The target is a DUF6883 domain-containing protein from the Terrabacteria group.

Target sequence: MTAPTRLDFPLAKAQYLLNRASQPGVGGDKQKFWRQIMGFESPEVLREVILAQLSLEQLQLVGQNDYGDRYQAVILVTGISGVSWQIRTIWIVRFGEDVARFVTAFPERYGRQQ

Starting nanobody, numbered sequentially along the chain: EVQLVESGGGLVQPGGSLRLSCVGSGRLSDYYGMGWYRQAPGQEPEFLARIFSNGNTLYADSVKGRFTISRDLAKSTVYLQMDYLKPEDTAVYYCNALVRATGRFAWGQGTQVTVSS

Computed backbone of the complex, before any changes:
Amino acid sequence: MTAPTRLDFPLAKAQYLLNRASQPGVGGDKQKFWRQIMGFESPEVLREVILAQLSLEQLQLVGQNDYGDRYQAVILVTGISGVSWQIRTIWIVRFGEDVARFVTAFPERYGRQQ
Amino acid sequence: EVQLVESGGGLVQPGGSLRLSCVGSGRLSDYYGMGWYRQAPGQEPEFLARIFSNGNTLYADSVKGRFTISRDLAKSTVYLQMDYLKPEDTAVYYCNALVRATGRFAWGQGTQVTVSS
Repeated sequence: MTAPTRLDFPLAKAQYLLNRASQPGVGGDKQKFWRQIMGFESPEVLREVILAQLSLEQLQLVGQNDYGDRYQAVILVTGISGVSWQIRTIWIVRFGEDVARFVTAFPERYGRQQ
Repeated sequence: EVQLVESGGGLVQPGGSLRLSCVGSGRLSDYYGMGWYRQAPGQEPEFLARIFSNGNTLYADSVKGRFTISRDLAKSTVYLQMDYLKPEDTAVYYCNALVRATGRFAWGQGTQVTVSS
């Protein structure tokens, strides 16, 4: 199994993070995290900031599912708001490929900085 | 105010090569990344390639293998090497950068690339 040599991050994945529906009272914090706490409005900007902060050597193999090998990396993201937070990013390398494809990202529970 | 200036466009025969340059008024570390887009008349802008401050790159499938993005940190310049050019590559080519201080994209004025016999 070859370590990934490049990243892929479809814009639709960033759109999903910004438009993710949530259940009342519980999921609202997660939907509001990217827009209200971090200040992201544009999926292009969100993707850019994540890709500017992540390097391939940070990816750690954490398991396997039916589609491939799962990797993750925790990166420090500063939002447009100026708020910084440790963000766990999840990636998949499909069997037979060398591309780490973005799956999702979310804040570490105690990852707020500054 | 961030200013970006593209250069290197022109007329080229099919199968030929061009290298576009984009010079920013700041240092490359002032941006999250810089990238190239193109627009033909009456069409939506098309993403081509992007290089991020950490050296990561991203390419559109349509140009992968033919276009290469690179940078010179000392000159605050990003390049787009375009090989095996086709008439379909004819467009105005734009550089942009996401400015860290504002969280907004800055765009250059564009440079014309024409691929014809």

All structures and binding effects described here come from computation rather than experiment.

The first candidate makes three mutations in the nanobody: Gly33 to Ser, Asn54 to Leu and Phe105 to Tyr. The Gly33 backbone hydrogen-bonds to target Glu48, Asn54 bonds to the backbone of target Leu51, Ala52 and Leu54, and Phe105 rests against target Glu44. The candidate ranks far lower, so the starting nanobody remains the working design. No reliable complex emerges, and the loss cannot be assigned to any one mutation.

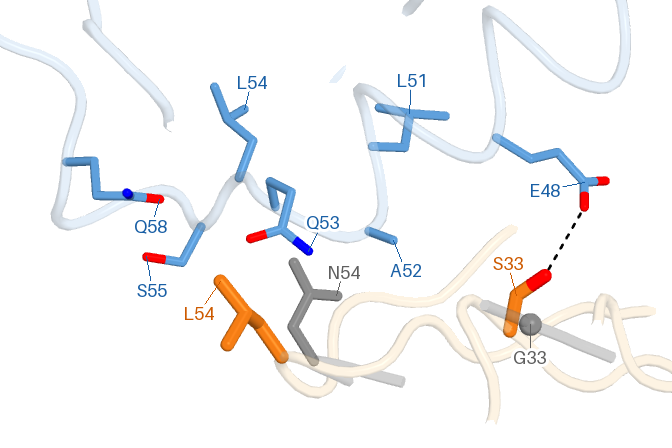
Asn54 to Leu and Gly33 to Ser, with old side chains in gray, new ones in orange, and target residues including Glu48, Ala52 and Leu54 in blue. Only one of the repeated predictions is pictured each time, with dashes for its possible hydrogen bonds; only those that persist from model to model count as bonds in the text.

The next candidate takes Phe105 to Tyr alone, adding a hydroxyl to the CDR3 ring beside target Glu44. The mutation is predicted to be tolerated, ranking about level, and is not kept. Tyr105 trades that packing for a hydrogen bond to target Glu48, apparently an even exchange.

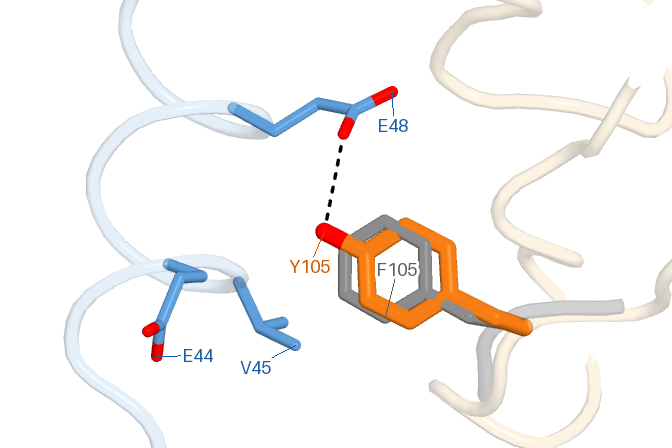
Phe105 to Tyr beside target Glu44, Val45 and Glu48.

In CDR2, Asn56 to Glu replaces an amide that hydrogen-bonds to the backbone of target Leu51 and Leu54. Predicted binding is much weaker, and the binder has no dependable placement. A longer, negatively charged side chain probably sits poorly among backbone carbonyls and leucines.

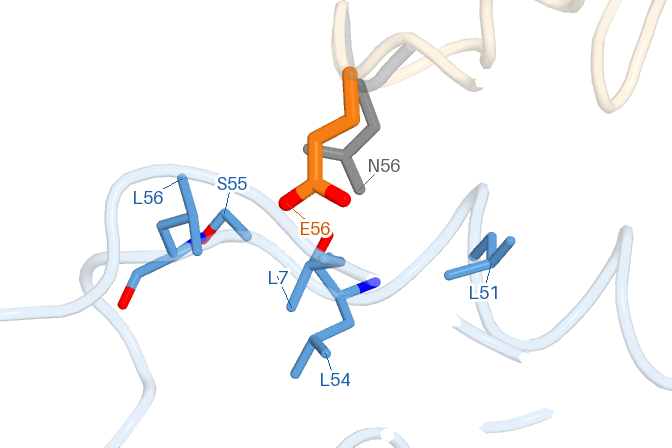
Asn56 to Glu, overlaid on the working design's pose, near target Leu51, Leu54 and Ser55.

Ser53 to Asn enlarges a CDR2 residue that only grazes target Ala52. This is expected to reduce affinity sharply. The modelled complex is too uncertain to show why, though there may be little room here for anything larger than serine.

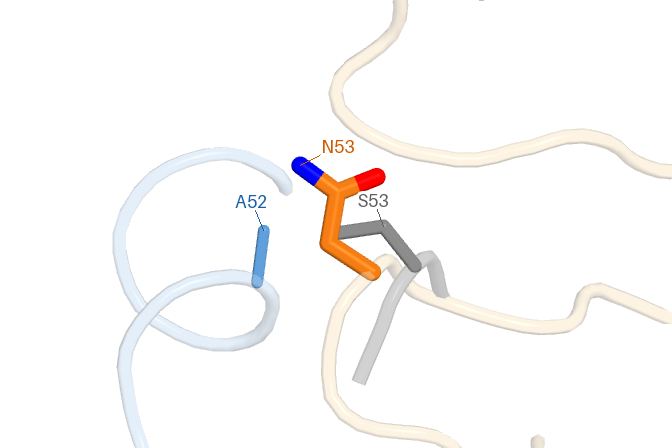
Ser53 to Asn beside target Ala52.

Tyr32 to His alters a CDR1 ring that lies against target Glu48, Val49 and Ala52. The candidate ranks far lower and yields no trustworthy structure. The smaller, more polar histidine plausibly makes a poor cover for the valine and alanine on this target helix.

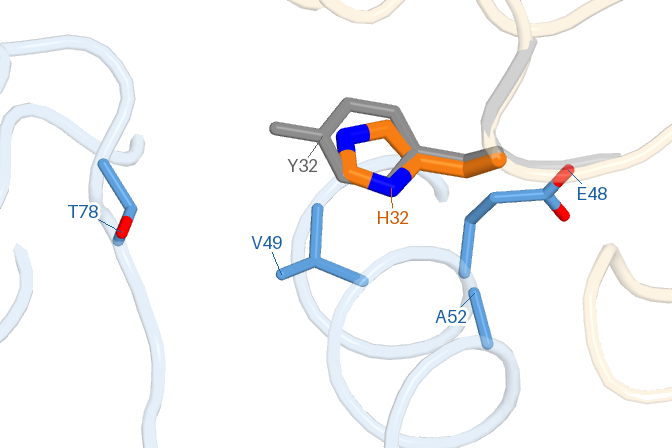
Tyr32 to His, overlaid on the working design's pose, with target Glu48, Val49 and Ala52.

Another candidate combines Gly33 to Asn, Arg50 to Gln and Phe105 to Leu. Target Glu48 holds Gly33 by a backbone hydrogen bond and Arg50 by a salt bridge, while Phe105 touches target Glu44. Together the mutations are predicted to be severely damaging. The binding geometry is unresolved, and the lost charge, the lost ring or added bulk at position 33 could each contribute.

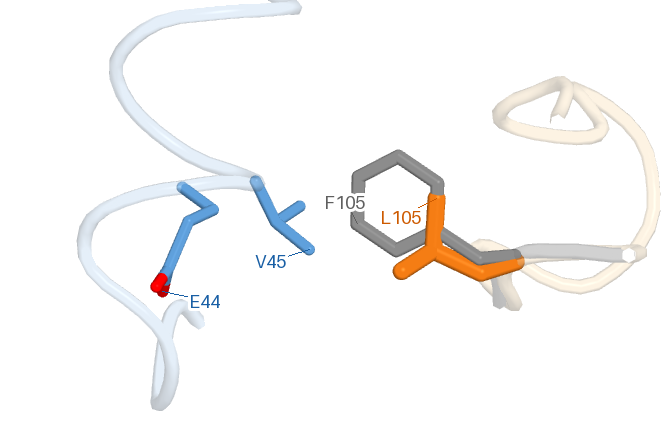
Phe105 to Leu, overlaid on the working design's pose, near target Glu44 and Val45.

Gly33 to Ser and Asn54 to Leu now appear with Leu58 to Asp. Gly33 bonds to target Glu48, Asn54 bonds to the target backbone around Ala52, and Leu58 in CDR2 only brushes target Leu7, Asp8, Arg47 and Leu51. This candidate ranks higher and becomes the working design.

Asp58 forms a salt bridge with target Arg47, Ser33 hydrogen-bonds to target Glu48, and binder Leu54 lies against target Gln53, Leu54 and Ser55. Elsewhere, Ser53 gains a bond to the backbone of target Ala52, Arg100 bonds to target Gln53, and Phe105 takes over from Tyr32 in touching target Glu48, while Asn56 loses its bond to target Leu51. Since the first candidate also carries Ser33 and Leu54, the new charge pair is a likely source of the difference, although this comparison does not isolate it.

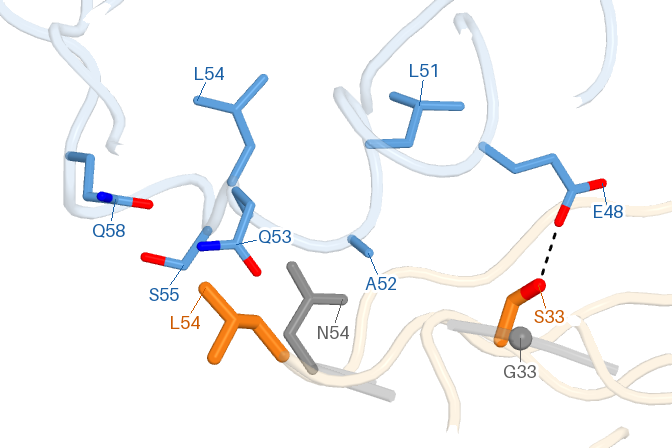
Asn54 to Leu and Gly33 to Ser, with target Glu48 and the stretch from Leu51 to Ser55.

Tyr32 to Arg replaces the ring that now covers target Val49 and Ala52. Predicted binding is far weaker, with no credible arrangement of the two proteins. A flexible, charged side chain seems ill suited to this nonpolar patch, even with target Glu48 nearby.

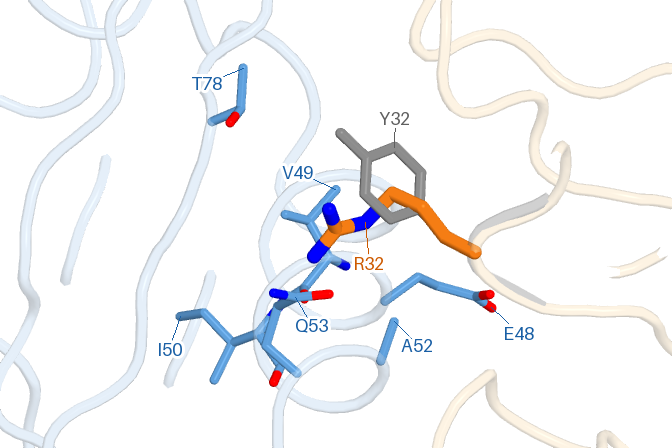
Tyr32 to Arg, overlaid on the working design's pose, near target Glu48, Val49 and Ala52.

Asn56 to Gly removes a side chain that still hydrogen-bonds to the backbone of target Leu54. The mutation is expected to enhance affinity and is carried forward. Gly56 makes no lasting contact itself, but binder Leu54 now reaches target Ala52, and Arg50 gains a salt bridge to target Glu44 while coming close to the like-charged target Arg47. Binder Leu98 loses touch with target Glu48. Glycine may let CDR2 turn more comfortably, a benefit that could outweigh the lost hydrogen bond.

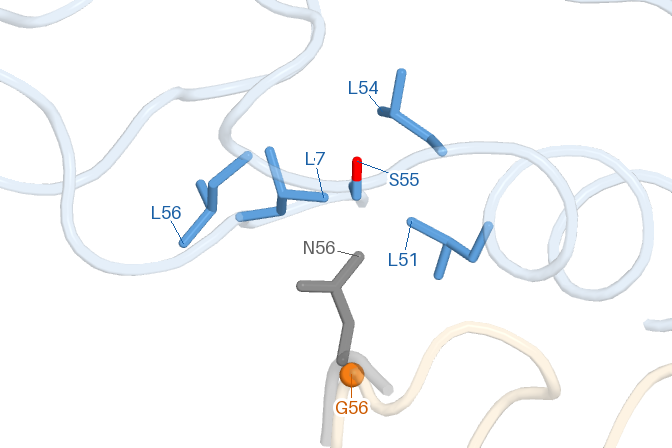
Asn56 to Gly near target Leu51, Leu54 and Ser55.

Three CDR2 mutations follow together: Arg50 to Gly, Leu54 to Tyr and Asp58 to Glu. Arg50 pairs with target Glu44 and Glu48, binder Leu54 contacts target Ala52, Gln53 and Leu54, and Asp58 pairs with target Arg47. The combination ranks far lower and cannot be placed reliably. Removing the arginine, crowding the target loop and lengthening the acid are all possible causes.

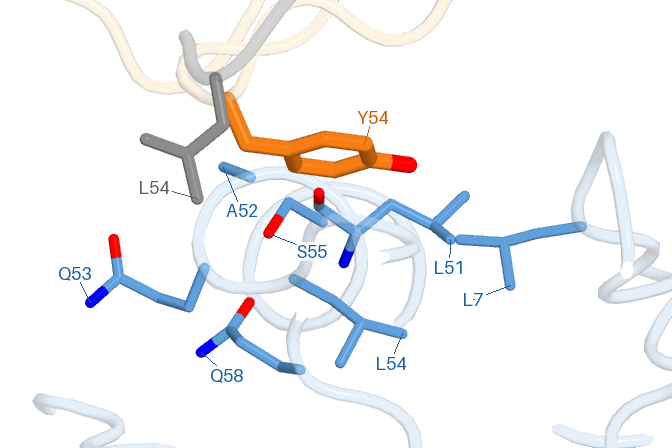
Binder Leu54 to Tyr, overlaid on the working design's pose, with target Ala52, Gln53 and Leu54.

In CDR3, Leu98 to Asp changes a residue that leans on target Val45. This is predicted to be highly damaging, and no convincing complex forms. Aspartate would likely give up hydrophobic contact while bringing a negative charge close to target Glu48.

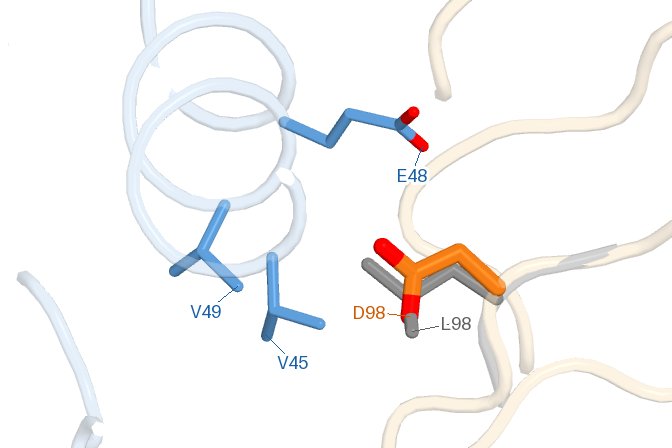
Leu98 to Asp, overlaid on the working design's pose, near target Val45, Glu48 and Val49.

Tyr32 to Ile substitutes a branched aliphatic side chain for the ring over target Val49 and Ala52. Affinity is expected to fall steeply, and the new contacts are uncertain. Taken with histidine and arginine, the result suggests that this site needs the broad shape of tyrosine as well as nonpolar surface.

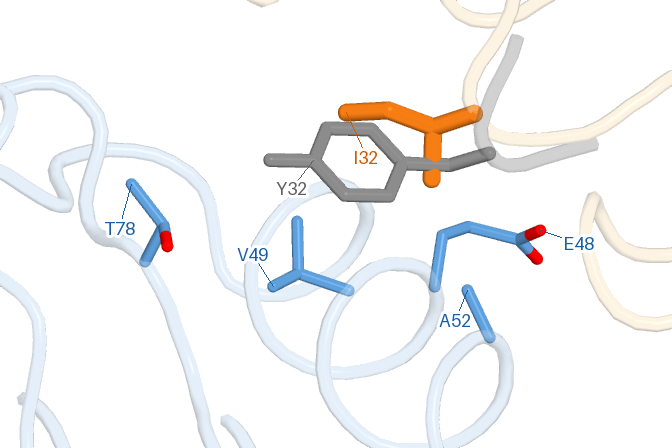
Tyr32 to Ile with target Glu48, Val49, Ala52 and Thr78.

Phe105 to Tyr returns in the current background, where the phenylalanine touches target Glu44 and Glu48. Predicted binding is stronger, and the mutation joins the working design. Tyr105 hydrogen-bonds to target Glu48 and packs against both that residue and target Val45. Leu98 regains contact with target Glu48, while binder Tyr37 and Arg50 lose their polar links to target Glu44. Earlier the same mutation supplies the hydrogen bond without the packing, so its value appears to depend on how the rest of the interface seats the ring.

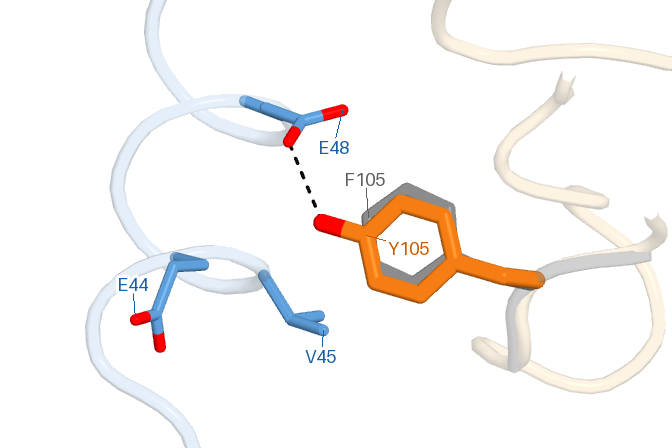
Phe105 to Tyr with target Glu44, Val45 and Glu48.

The next candidate carries Tyr31 to Phe, Leu54 to Ser and Asp58 to Leu. Tyr31 in CDR1 has no persistent partner, binder Leu54 rests on target Ala52, Gln53 and Leu54, and Asp58 bridges to target Arg47. It ranks far lower, with no well-defined binding mode. The lost packing and salt bridge are the natural suspects, but their effects are not separated here.

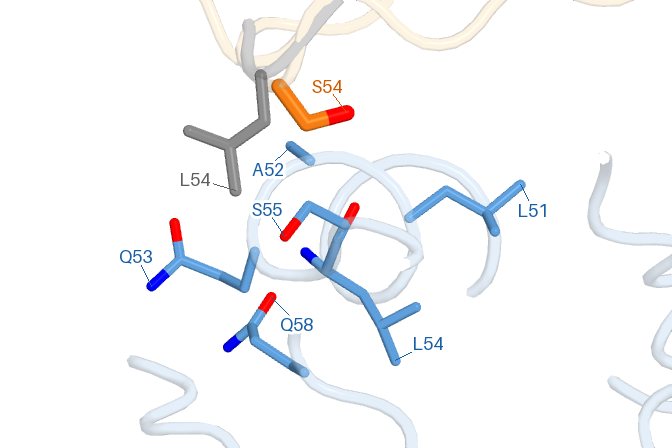
Binder Leu54 to Ser, overlaid on the working design's pose, near target Ala52, Gln53 and Leu54.

Phe52 to Leu exchanges a CDR2 ring that spans target Glu48, Leu51 and Ala52. The mutation is expected to reduce affinity greatly. Leu52 still touches target Leu51 and Ala52 but misses Glu48, and Tyr105 loses contact with target Val45. The flat ring probably both covers more of the helix and helps hold the binder in position.

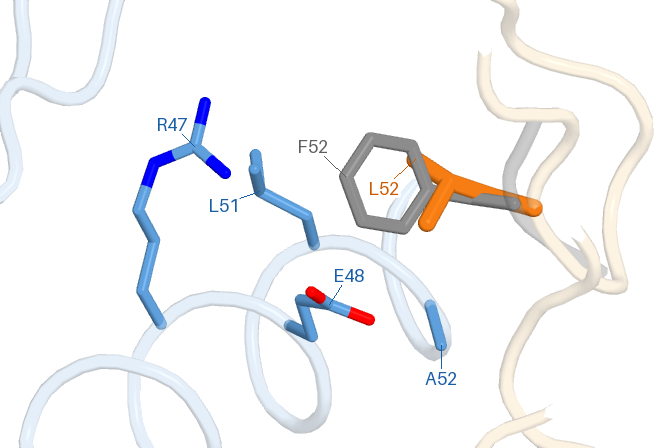
Phe52 to Leu against target Arg47, Glu48, Leu51 and Ala52.

Ser53 to Thr, Leu98 to Lys and Gly103 to Val arrive together. Ser53 bonds to the backbone of target Ala52, Leu98 contacts target Val45 and Glu48, and Gly103 in CDR3 skims target Val45 and Ile80. Predicted binding is much weaker, and the structure is too doubtful to interpret. Branched residues may crowd the two small positions, or lysine may be a poor neighbor for the target valine.

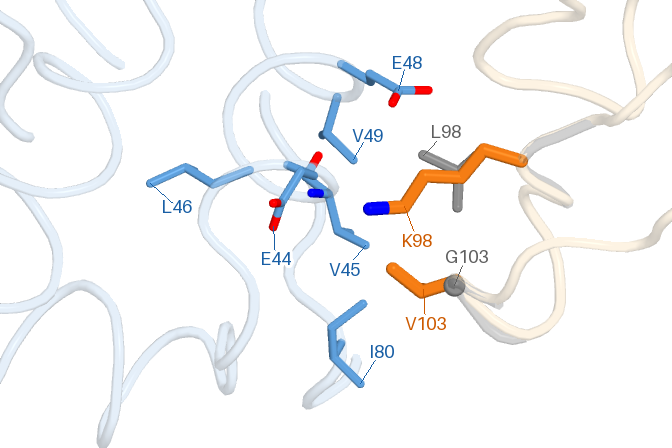
Leu98 to Lys and Gly103 to Val, overlaid on the working design's pose, with target Val45, Glu48 and Ile80.

Tyr105 to Leu replaces the ring that lies on target Val45 and Glu48 and hydrogen-bonds to the latter. The change is predicted to be very damaging. Leu105 keeps no stable contact with the target, presumably because it lacks both the reach and the hydroxyl of tyrosine.

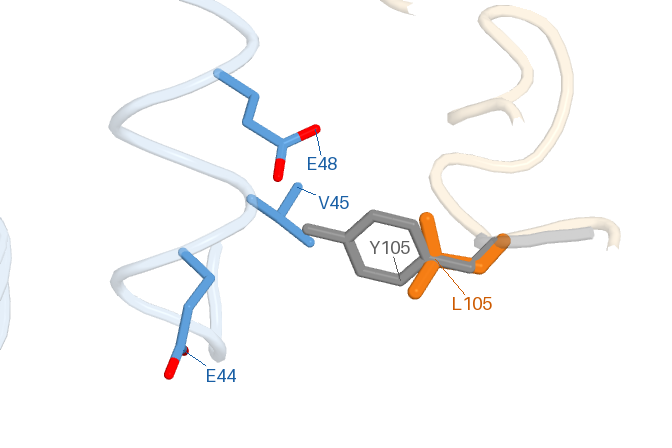
Tyr105 to Leu beside target Glu44, Val45 and Glu48.

Arg50 to Asn shortens and neutralizes a residue that lies along target Glu48 and forms a salt bridge with it, close to target Arg47. The candidate ranks lower, though less drastically than the other rejected ones. Asn50 still hydrogen-bonds to target Glu48, but Leu98 loses its contact there. The salt bridge and packing appear to be worth more than relief from the nearby positive charge.

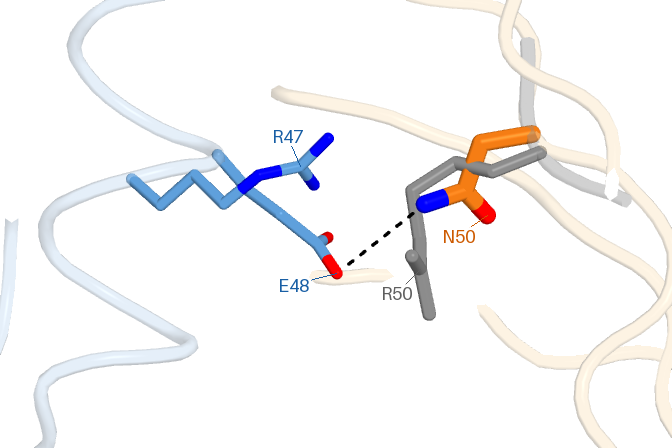
Arg50 to Asn with target Arg47 and Glu48.

Asp58 to Leu, made alone, restores the starting residue in place of the acid paired with target Arg47. Predicted binding is far weaker, so aspartate stays. The binder no longer settles into a reliable position, which supports the idea that this salt bridge anchors the remodelled interface. It may also explain the first candidate, which has Ser33, Leu54 and Tyr105 but lacks Asp58.

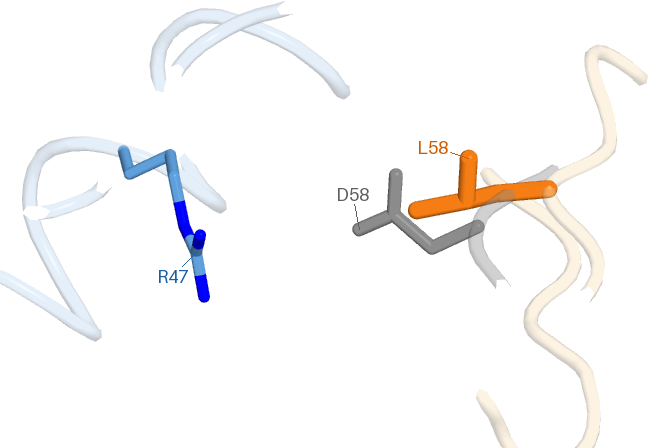
Asp58 to Leu, overlaid on the working design's pose, beside target Arg47.

The best design therefore carries Gly33 to Ser, Asn54 to Leu, Asn56 to Gly, Leu58 to Asp and Phe105 to Tyr. It ranks far higher than the starting nanobody, and its interface is predicted with confidence.

Final sequence: EVQLVESGGGLVQPGGSLRLSCVGSGRLSDYYSMGWYRQAPGQEPEFLARIFSLGGTDYADSVKGRFTISRDLAKSTVYLQMDYLKPEDTAVYYCNALVRATGRYAWGQGTQVTVSS

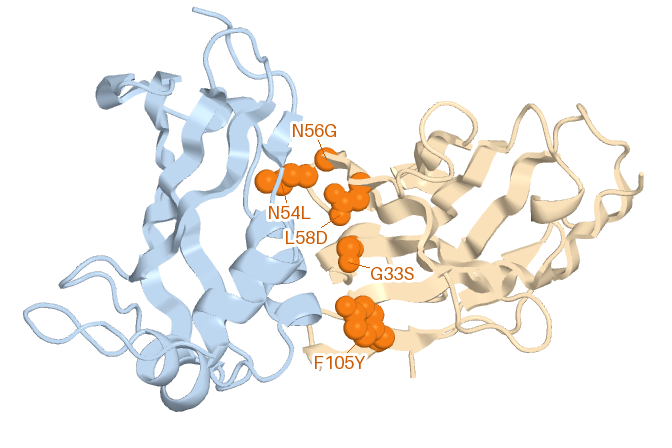
The whole final complex, with the target in pale blue, the binder in pale orange and the side chains that differ from the start as orange spheres.

The predictions favor a binder that matches the charges on the target helix from Glu44 to Gln53 and covers its nonpolar face. Target Glu48 is the hub, taking a salt bridge from binder Arg50 and hydrogen bonds from Ser33 and Tyr105. Target Arg47 is best met by aspartate at binder position 58. Around these polar contacts, the favored side chains are aromatic at 32, 52 and 105 and hydrophobic at 98, together covering target Val45, Val49, Leu51 and Ala52. In the CDR2 turn, the predictions prefer a small serine at 53 and glycine at 56. Leucine at binder position 54 fits against the end of the helix, though its own contribution is never isolated.

The same predictions argue against replacing those aromatic rings with aliphatic side chains, placing histidine or arginine at 32, adding an acid at 56 or 98, enlarging Ser53, or removing the charges at 50 and 58. They also suggest judging each mutation in context, since one that is neutral in an early design can be advantageous once the surrounding interface changes.